The target is a DUF5839 family protein from Liquorilactobacillus hordei, possibly a single domain of it: MYTSINTILAKHLANDKIYMWFIPKGIGRSRAKIGKIAYVATTHGTKTVKIVGVANVKHASKKFKNVFKILD

The starting design is a minibinder of 90 residues: DEYEELEKAIAEALKKEGDYRADIKIEPGRVSLYVYPEGEDEPILGFIVAYTTARERRNIVRFLERLIRLAVEAARKGKPIESPPKIDSQ

Backbone model:
Amino acid sequence: MYTSINTILAKHLANDKIYMWFIPKGIGRSRAKIGKIAYVATTHGTKTVKIVGVANVKHASKKFKNVFKILD
Amino acid sequence: DEYEELEKAIAEALKKEGDYRADIKIEPGRVSLYVYPEGEDEPILGFIVAYTTARERRNIVRFLERLIRLAVEAARKGKPIESPPKIDSQ
Repeated sequence: MYTSINTILAKHLANDKIYMWFIPKGIGRSRAKIGKIAYVATTHGTKTVKIVGVANVKHASKKFKNVFKILD
Repeated sequence: DEYEELEKAIAEALKKEGDYRADIKIEPGRVSLYVYPEGEDEPILGFIVAYTTARERRNIVRFLERLIRLAVEAARKGKPIESPPKIDSQ
């Protein structure tokens, strides 16, 4: 993937639906790799997800919900 | 085959947009996509995703079709994408 990853695609551990979250600068975008676990914002608070993809969405807005942390 | 059908679906979605091209590769376990404005080397959308089932692959393709439309619209209008597409919640 190219030098400018800014989002993840991930699944909640309880289902197989895929959702997308924005990775704020400063939390370690280089750690966003398929297979890693992340903590993300949802309408129901912080949830744990498994990363299944990474993306560069040039025009992603600040209204995307955020990744809070990418675990090793 | 089914991979070729999926690549064609993405290409059809992009063809409606006119001024954009995509490099698409759908293979066992992985989908990758880059969308470029015609004549440019910097993509507006780059994307790599893993899947395990045919259902997941179809869901990824539907998601990508919607994300491509949003990304192209944002690039043309100079406005950000407000929220990601939600294929299973529509």

The site centres on the target strand running from V52 to V57, which pairs with the binder's third strand through backbone hydrogen bonds. Beside it, the binder's second helix covers target L9, I18 and M20, and the following loop meets the target loop between H59 and F64. Every structure and binding outcome described here comes from computation rather than experiment. Each trial mutates the incumbent, the best design so far, and is judged against it.

The first trial, I81Y, changes a loop isoleucine that rests against target H59 and F64 and forms backbone hydrogen bonds with H59 and S61. The I81Y form of the binder is predicted to grip the target far less tightly. It has no reliable placement, perhaps because the larger ring cannot fit between the two loops. The starting design remains the incumbent.

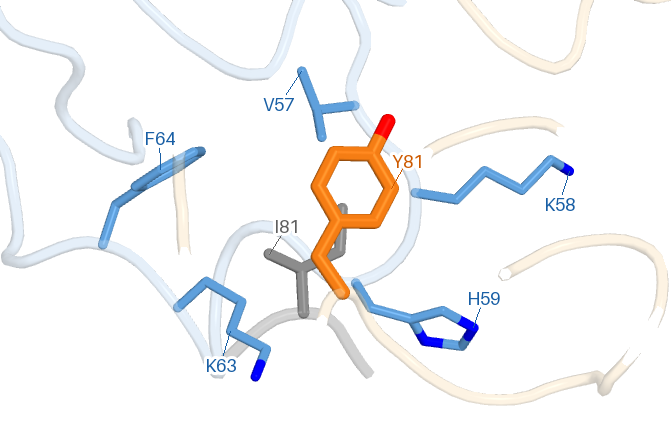
I81Y beside target H59 and F64, with the old side chain gray, the new one orange and target residues blue. Here and below, any dashes link polar atoms that lie close in one sampled model; the text counts only contacts that most of the models share.

I48V shortens a third-strand residue that touches target M1 and pairs with the backbone of V54. The mutation seems to leave predicted affinity essentially intact and is not kept. Valine loses M1 but retains the backbone bond, suggesting that the M1 contact contributes little.

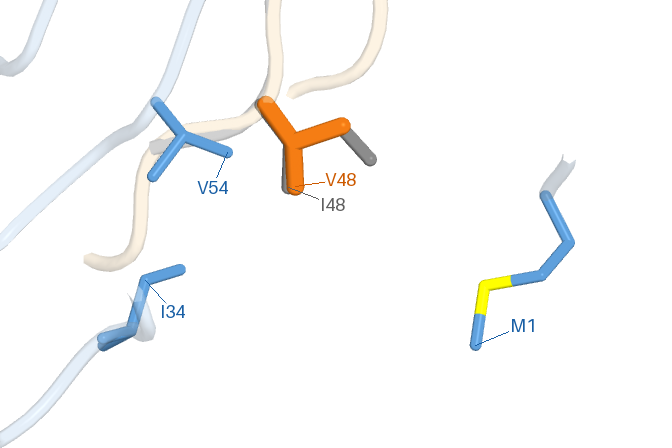
I48V with target M1, I34 and V54.

V49Y enlarges the next strand residue, which lies against target L9, V52 and G53. Introduced into the binder, it gives an improved computed affinity, and the variant becomes the incumbent. Tyrosine keeps L9 and V52 and reaches target I18, probably covering this hydrophobic patch more fully. Elsewhere, binder I87 gains target Y19, while binder I48 and I60 lose target M1 and I18, respectively.

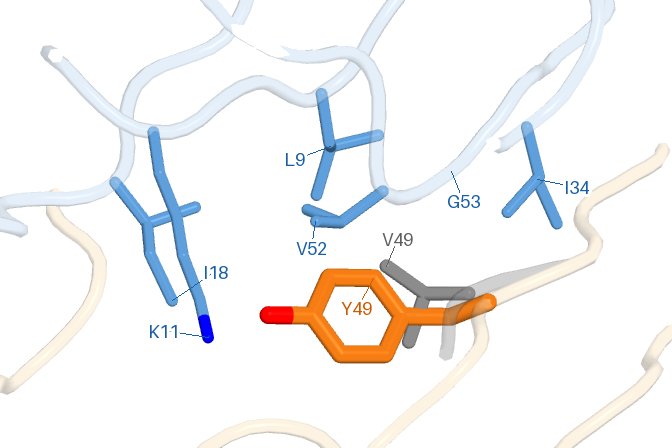
V49Y among target L9, I18, V52 and G53.

P84T replaces a loop proline seated on target M20 and F64. The variant's modelled engagement fades sharply, and proline stays. Threonine touches the same residues, but binder E82 loses its backbone hydrogen bond to target S61 and its salt bridge with K63. Proline's rigidity may hold the neighbouring loop in position.

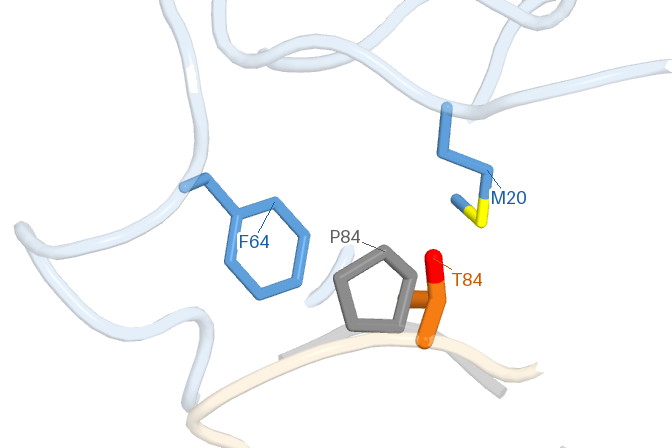
P84T against target M20 and F64.

A74K puts a long, cationic side chain on the second helix, where alanine contacts target H59. This form is expected to hold the target much more weakly and is discarded. No dependable bound arrangement emerges, possibly because lysine lacks room beside the histidine.

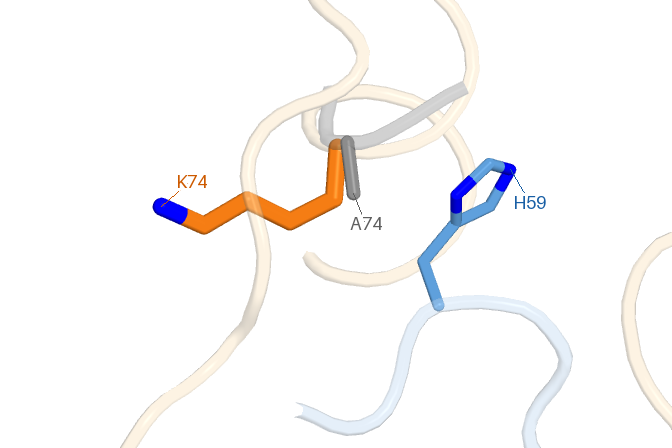
A74K near target H59, with the variant overlaid on the earlier design's pose.

P80E exchanges a loop proline that touches target S61 for glutamate. It seems to enhance predicted affinity and joins V49Y in the incumbent. Glutamate keeps the S61 contact, hydrogen bonds to that serine and forms a salt bridge with target K63. Binder K79 gains a backbone hydrogen bond to target H59, and binder F47 and E56 reach target A55 and I18, respectively. These gains apparently outweigh the backbone bonds to S61 that binder I81 and E82 give up.

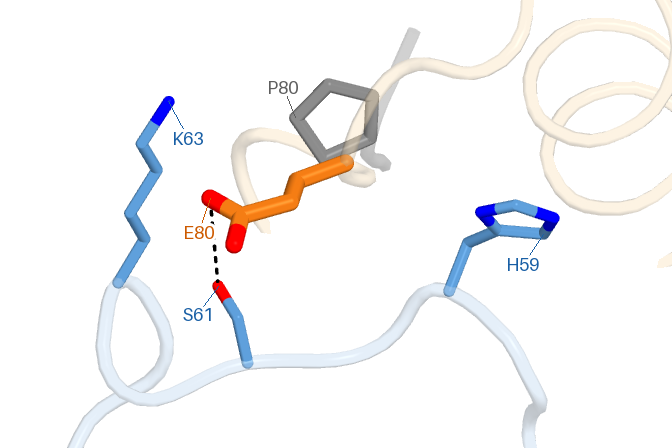
P80E with target H59, S61 and K63.

L67N places a polar amide at a second-helix position where leucine only grazes target M20 and V57. The resulting computed affinity is severely compromised, and leucine is retained. The variant cannot be placed reliably, which such slight contacts do not explain. Leucine may instead support the binder's own fold.

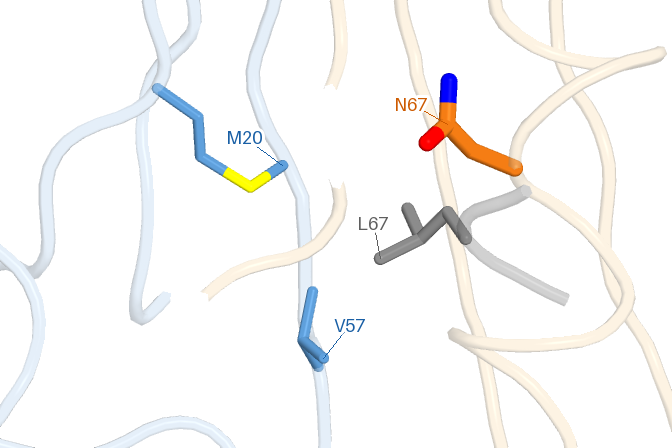
L67N near target M20 and V57, with the variant overlaid on the earlier design's pose.

F63L removes from the same helix an aromatic ring that covers target L9 and M20. The variant's predicted engagement falls steeply, leaving the incumbent unchanged. No convincing complex is obtained. Since leucine is also hydrophobic, the ring's size and flat shape probably matter here.

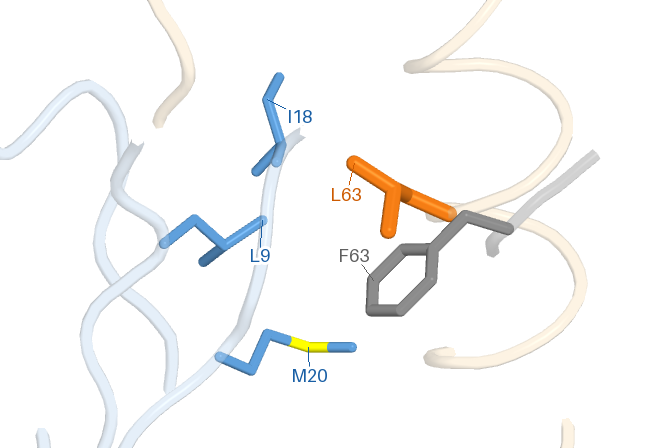
F63L with target L9, I18 and M20.

I44N alters a third-strand residue that both lies against target K58 and hydrogen bonds to its backbone. The I44N form is modelled as gripping far less tightly and is set aside. Its position on the target is uncertain. Asparagine favors strands less than isoleucine does and might loosen this end of the pairing.

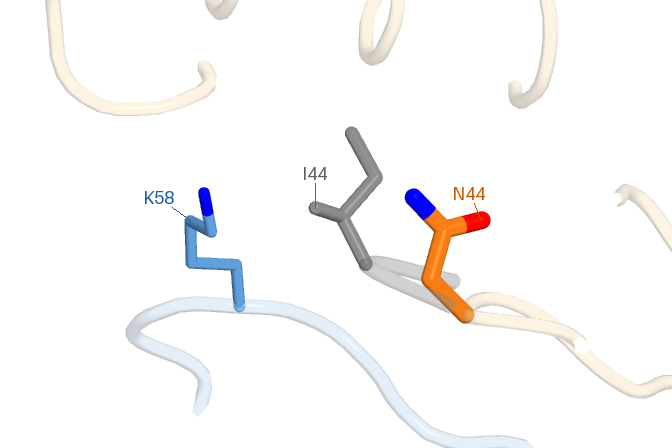
I44N beside target K58.

Y49V restores the original valine where the incumbent's tyrosine touches target L9, I18, V52 and G53. The reversion seems to diminish predicted affinity greatly, so tyrosine stays. Valine reaches only V52 and G53, supporting the idea that the ring's coverage of L9 and I18 matters. Among other changes, binder E80 loses its hydrogen bond to target S61, and binder E56 sits near the like charge of target D16.

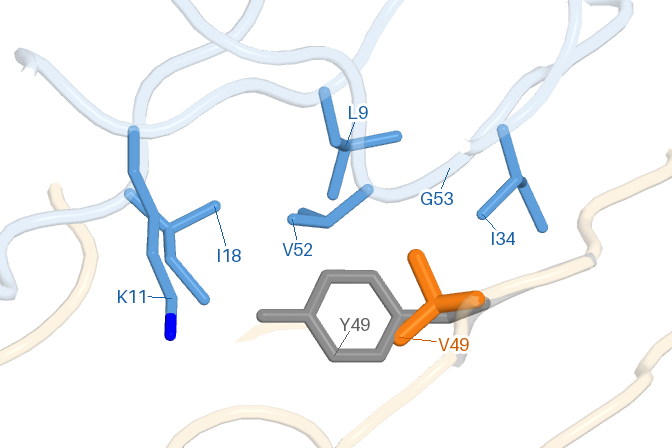
Y49V among target L9, I18, V52 and G53.

I48V is next tried in the V49Y/P80E background, where isoleucine offers only its backbone bond to target V54. It gives a computed affinity that is roughly conserved, and the incumbent stands. Valine makes the same bond, consistent with either β-branched residue serving the strand.

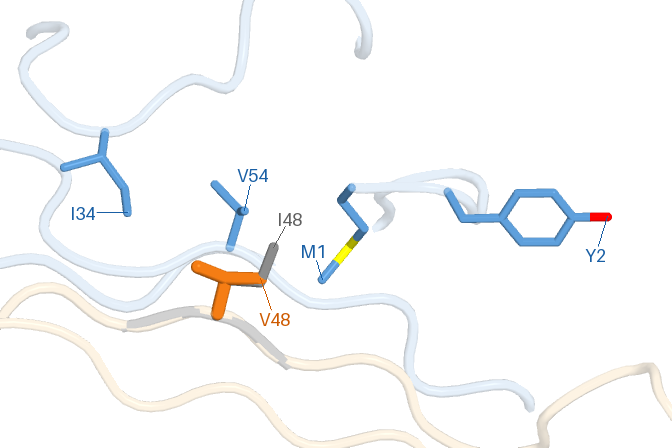
I48V with target M1, Y2, I34 and V54.

A74I substitutes a branched hydrophobic residue for the alanine facing target H59. The variant's engagement is expected to fade markedly, and it is dropped. As with lysine, no trustworthy placement is found, which points to bulk rather than charge alone.

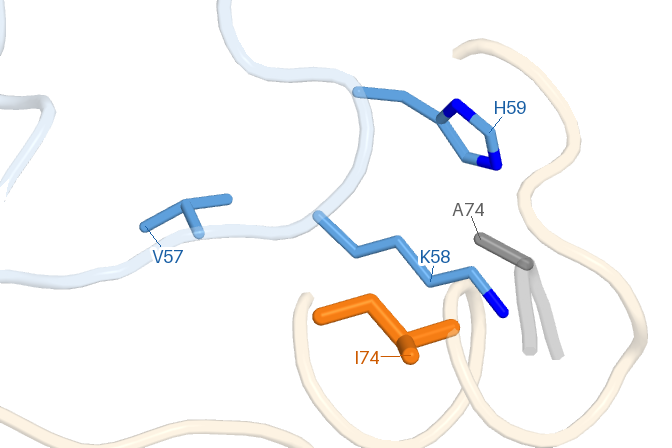
A74I beside target V57, K58 and H59.

A75M lengthens the adjacent helix residue, which makes only glancing contact with target H59. This form is predicted to grip much less tightly and is not adopted. Methionine reaches target K58, but the binder shifts: its I44 leaves K58, its K79 loses the bond to H59, and its E80 loses the salt bridge with target K63. The added bulk appears to displace more useful interactions.

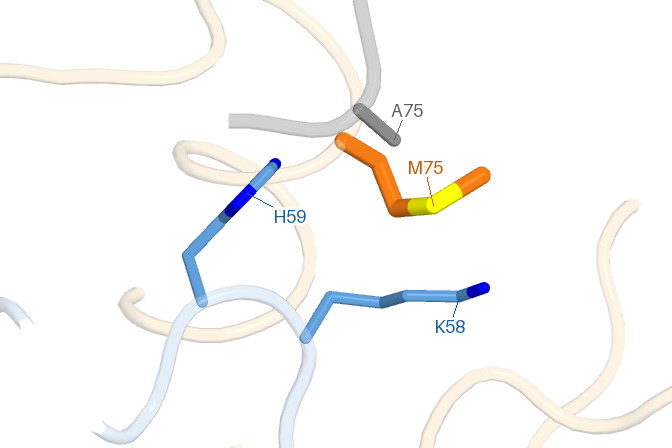
A75M with target K58 and H59.

A50L enlarges a third-strand alanine that touches target I34 and pairs with the backbone of V52. It seems to reduce modelled affinity substantially, and alanine is kept. Leucine still meets I34, but the backbone bond disappears, as do several contacts elsewhere. The larger side chain may pry the strands apart.

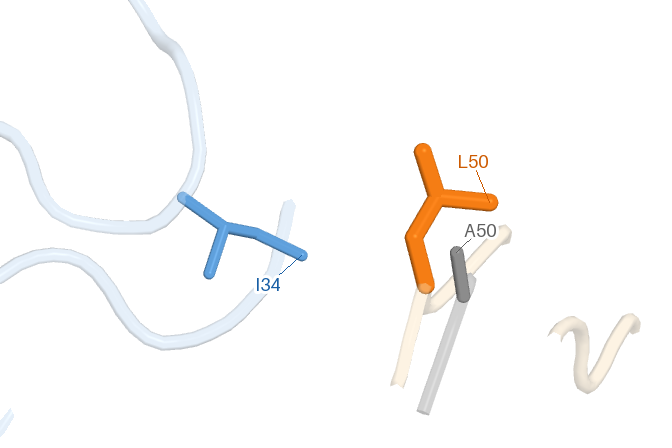
A50L beside target I34, with the old binder overlaid on the new pose.

E56R reverses the charge of a second-helix residue that forms a salt bridge with target K11 and touches I18. Introduced into the binder, it leaves predicted affinity badly compromised and is rejected. The bound arrangement is unresolved, plausibly because attraction to K11 becomes repulsion.

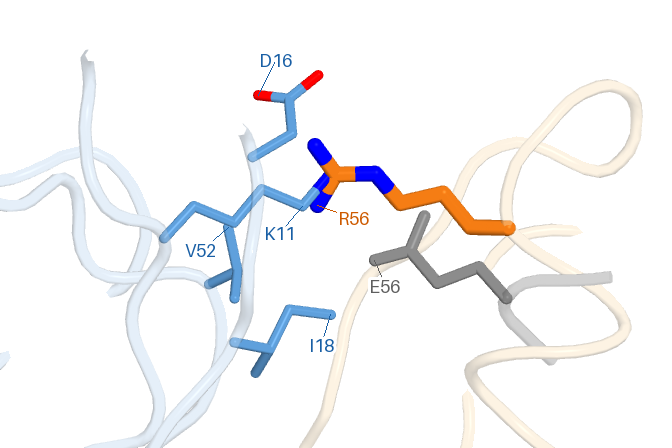
E56R near target K11, D16 and I18, with the variant overlaid on the earlier design's pose.

A74Q sets a neutral, polar side chain in place of the alanine against target H59. The variant's computed engagement weakens greatly, and the incumbent is retained. Again there is no reliable placement. Charged, hydrophobic and polar replacements all fare alike, so limited space is the simplest inference.

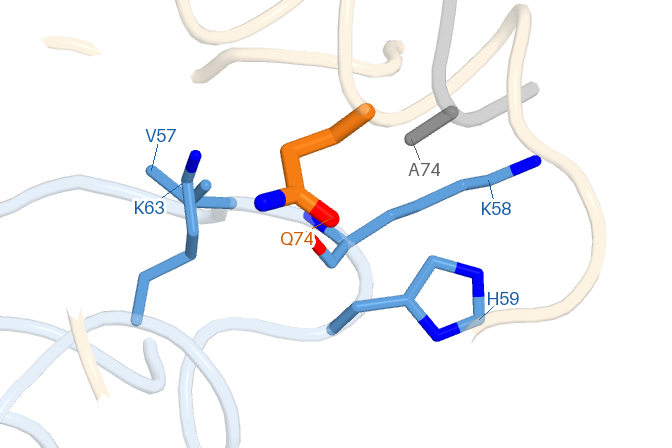
A74Q with target V57, K58, H59 and K63.

The best design overall is V49Y/P80E, which has a confidently modelled interface and is predicted to bind far better than the starting design: DEYEELEKAIAEALKKEGDYRADIKIEPGRVSLYVYPEGEDEPILGFIYAYTTARERRNIVRFLERLIRLAVEAARKGKEIESPPKIDSQ

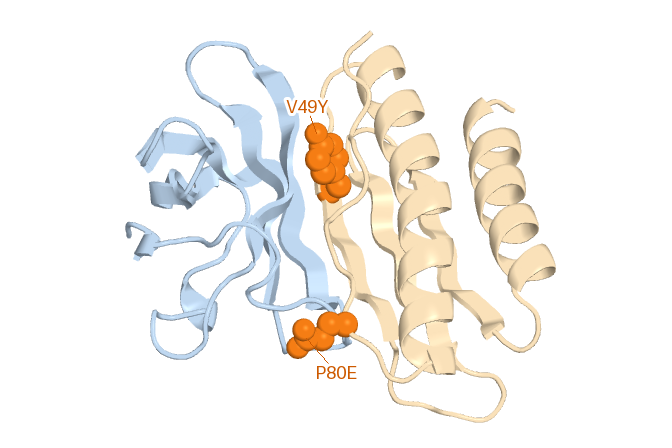
The final complex, with the target pale blue, the binder pale orange and the V49Y/P80E side chains as orange spheres.

The predictions favor a binder whose residues 44 to 50 pair with the target backbone from V52 to K58, with isoleucine at 44, isoleucine or valine at 48 and a small alanine at 50. Aromatic side chains at binder 49 and 63 suit the hydrophobic target surface around L9, I18 and M20, while glutamates at binder 56 and 80 complement target K11 and K63. In the binder's loop, isoleucine at 81 and proline at 84 are preferred against target F64. The same predictions argue against added bulk at binder 50, 74, 75 and 81, smaller aliphatic residues at 49 and 63, asparagine in place of the hydrophobic residues at 44 and 67, and a positive charge facing target K11.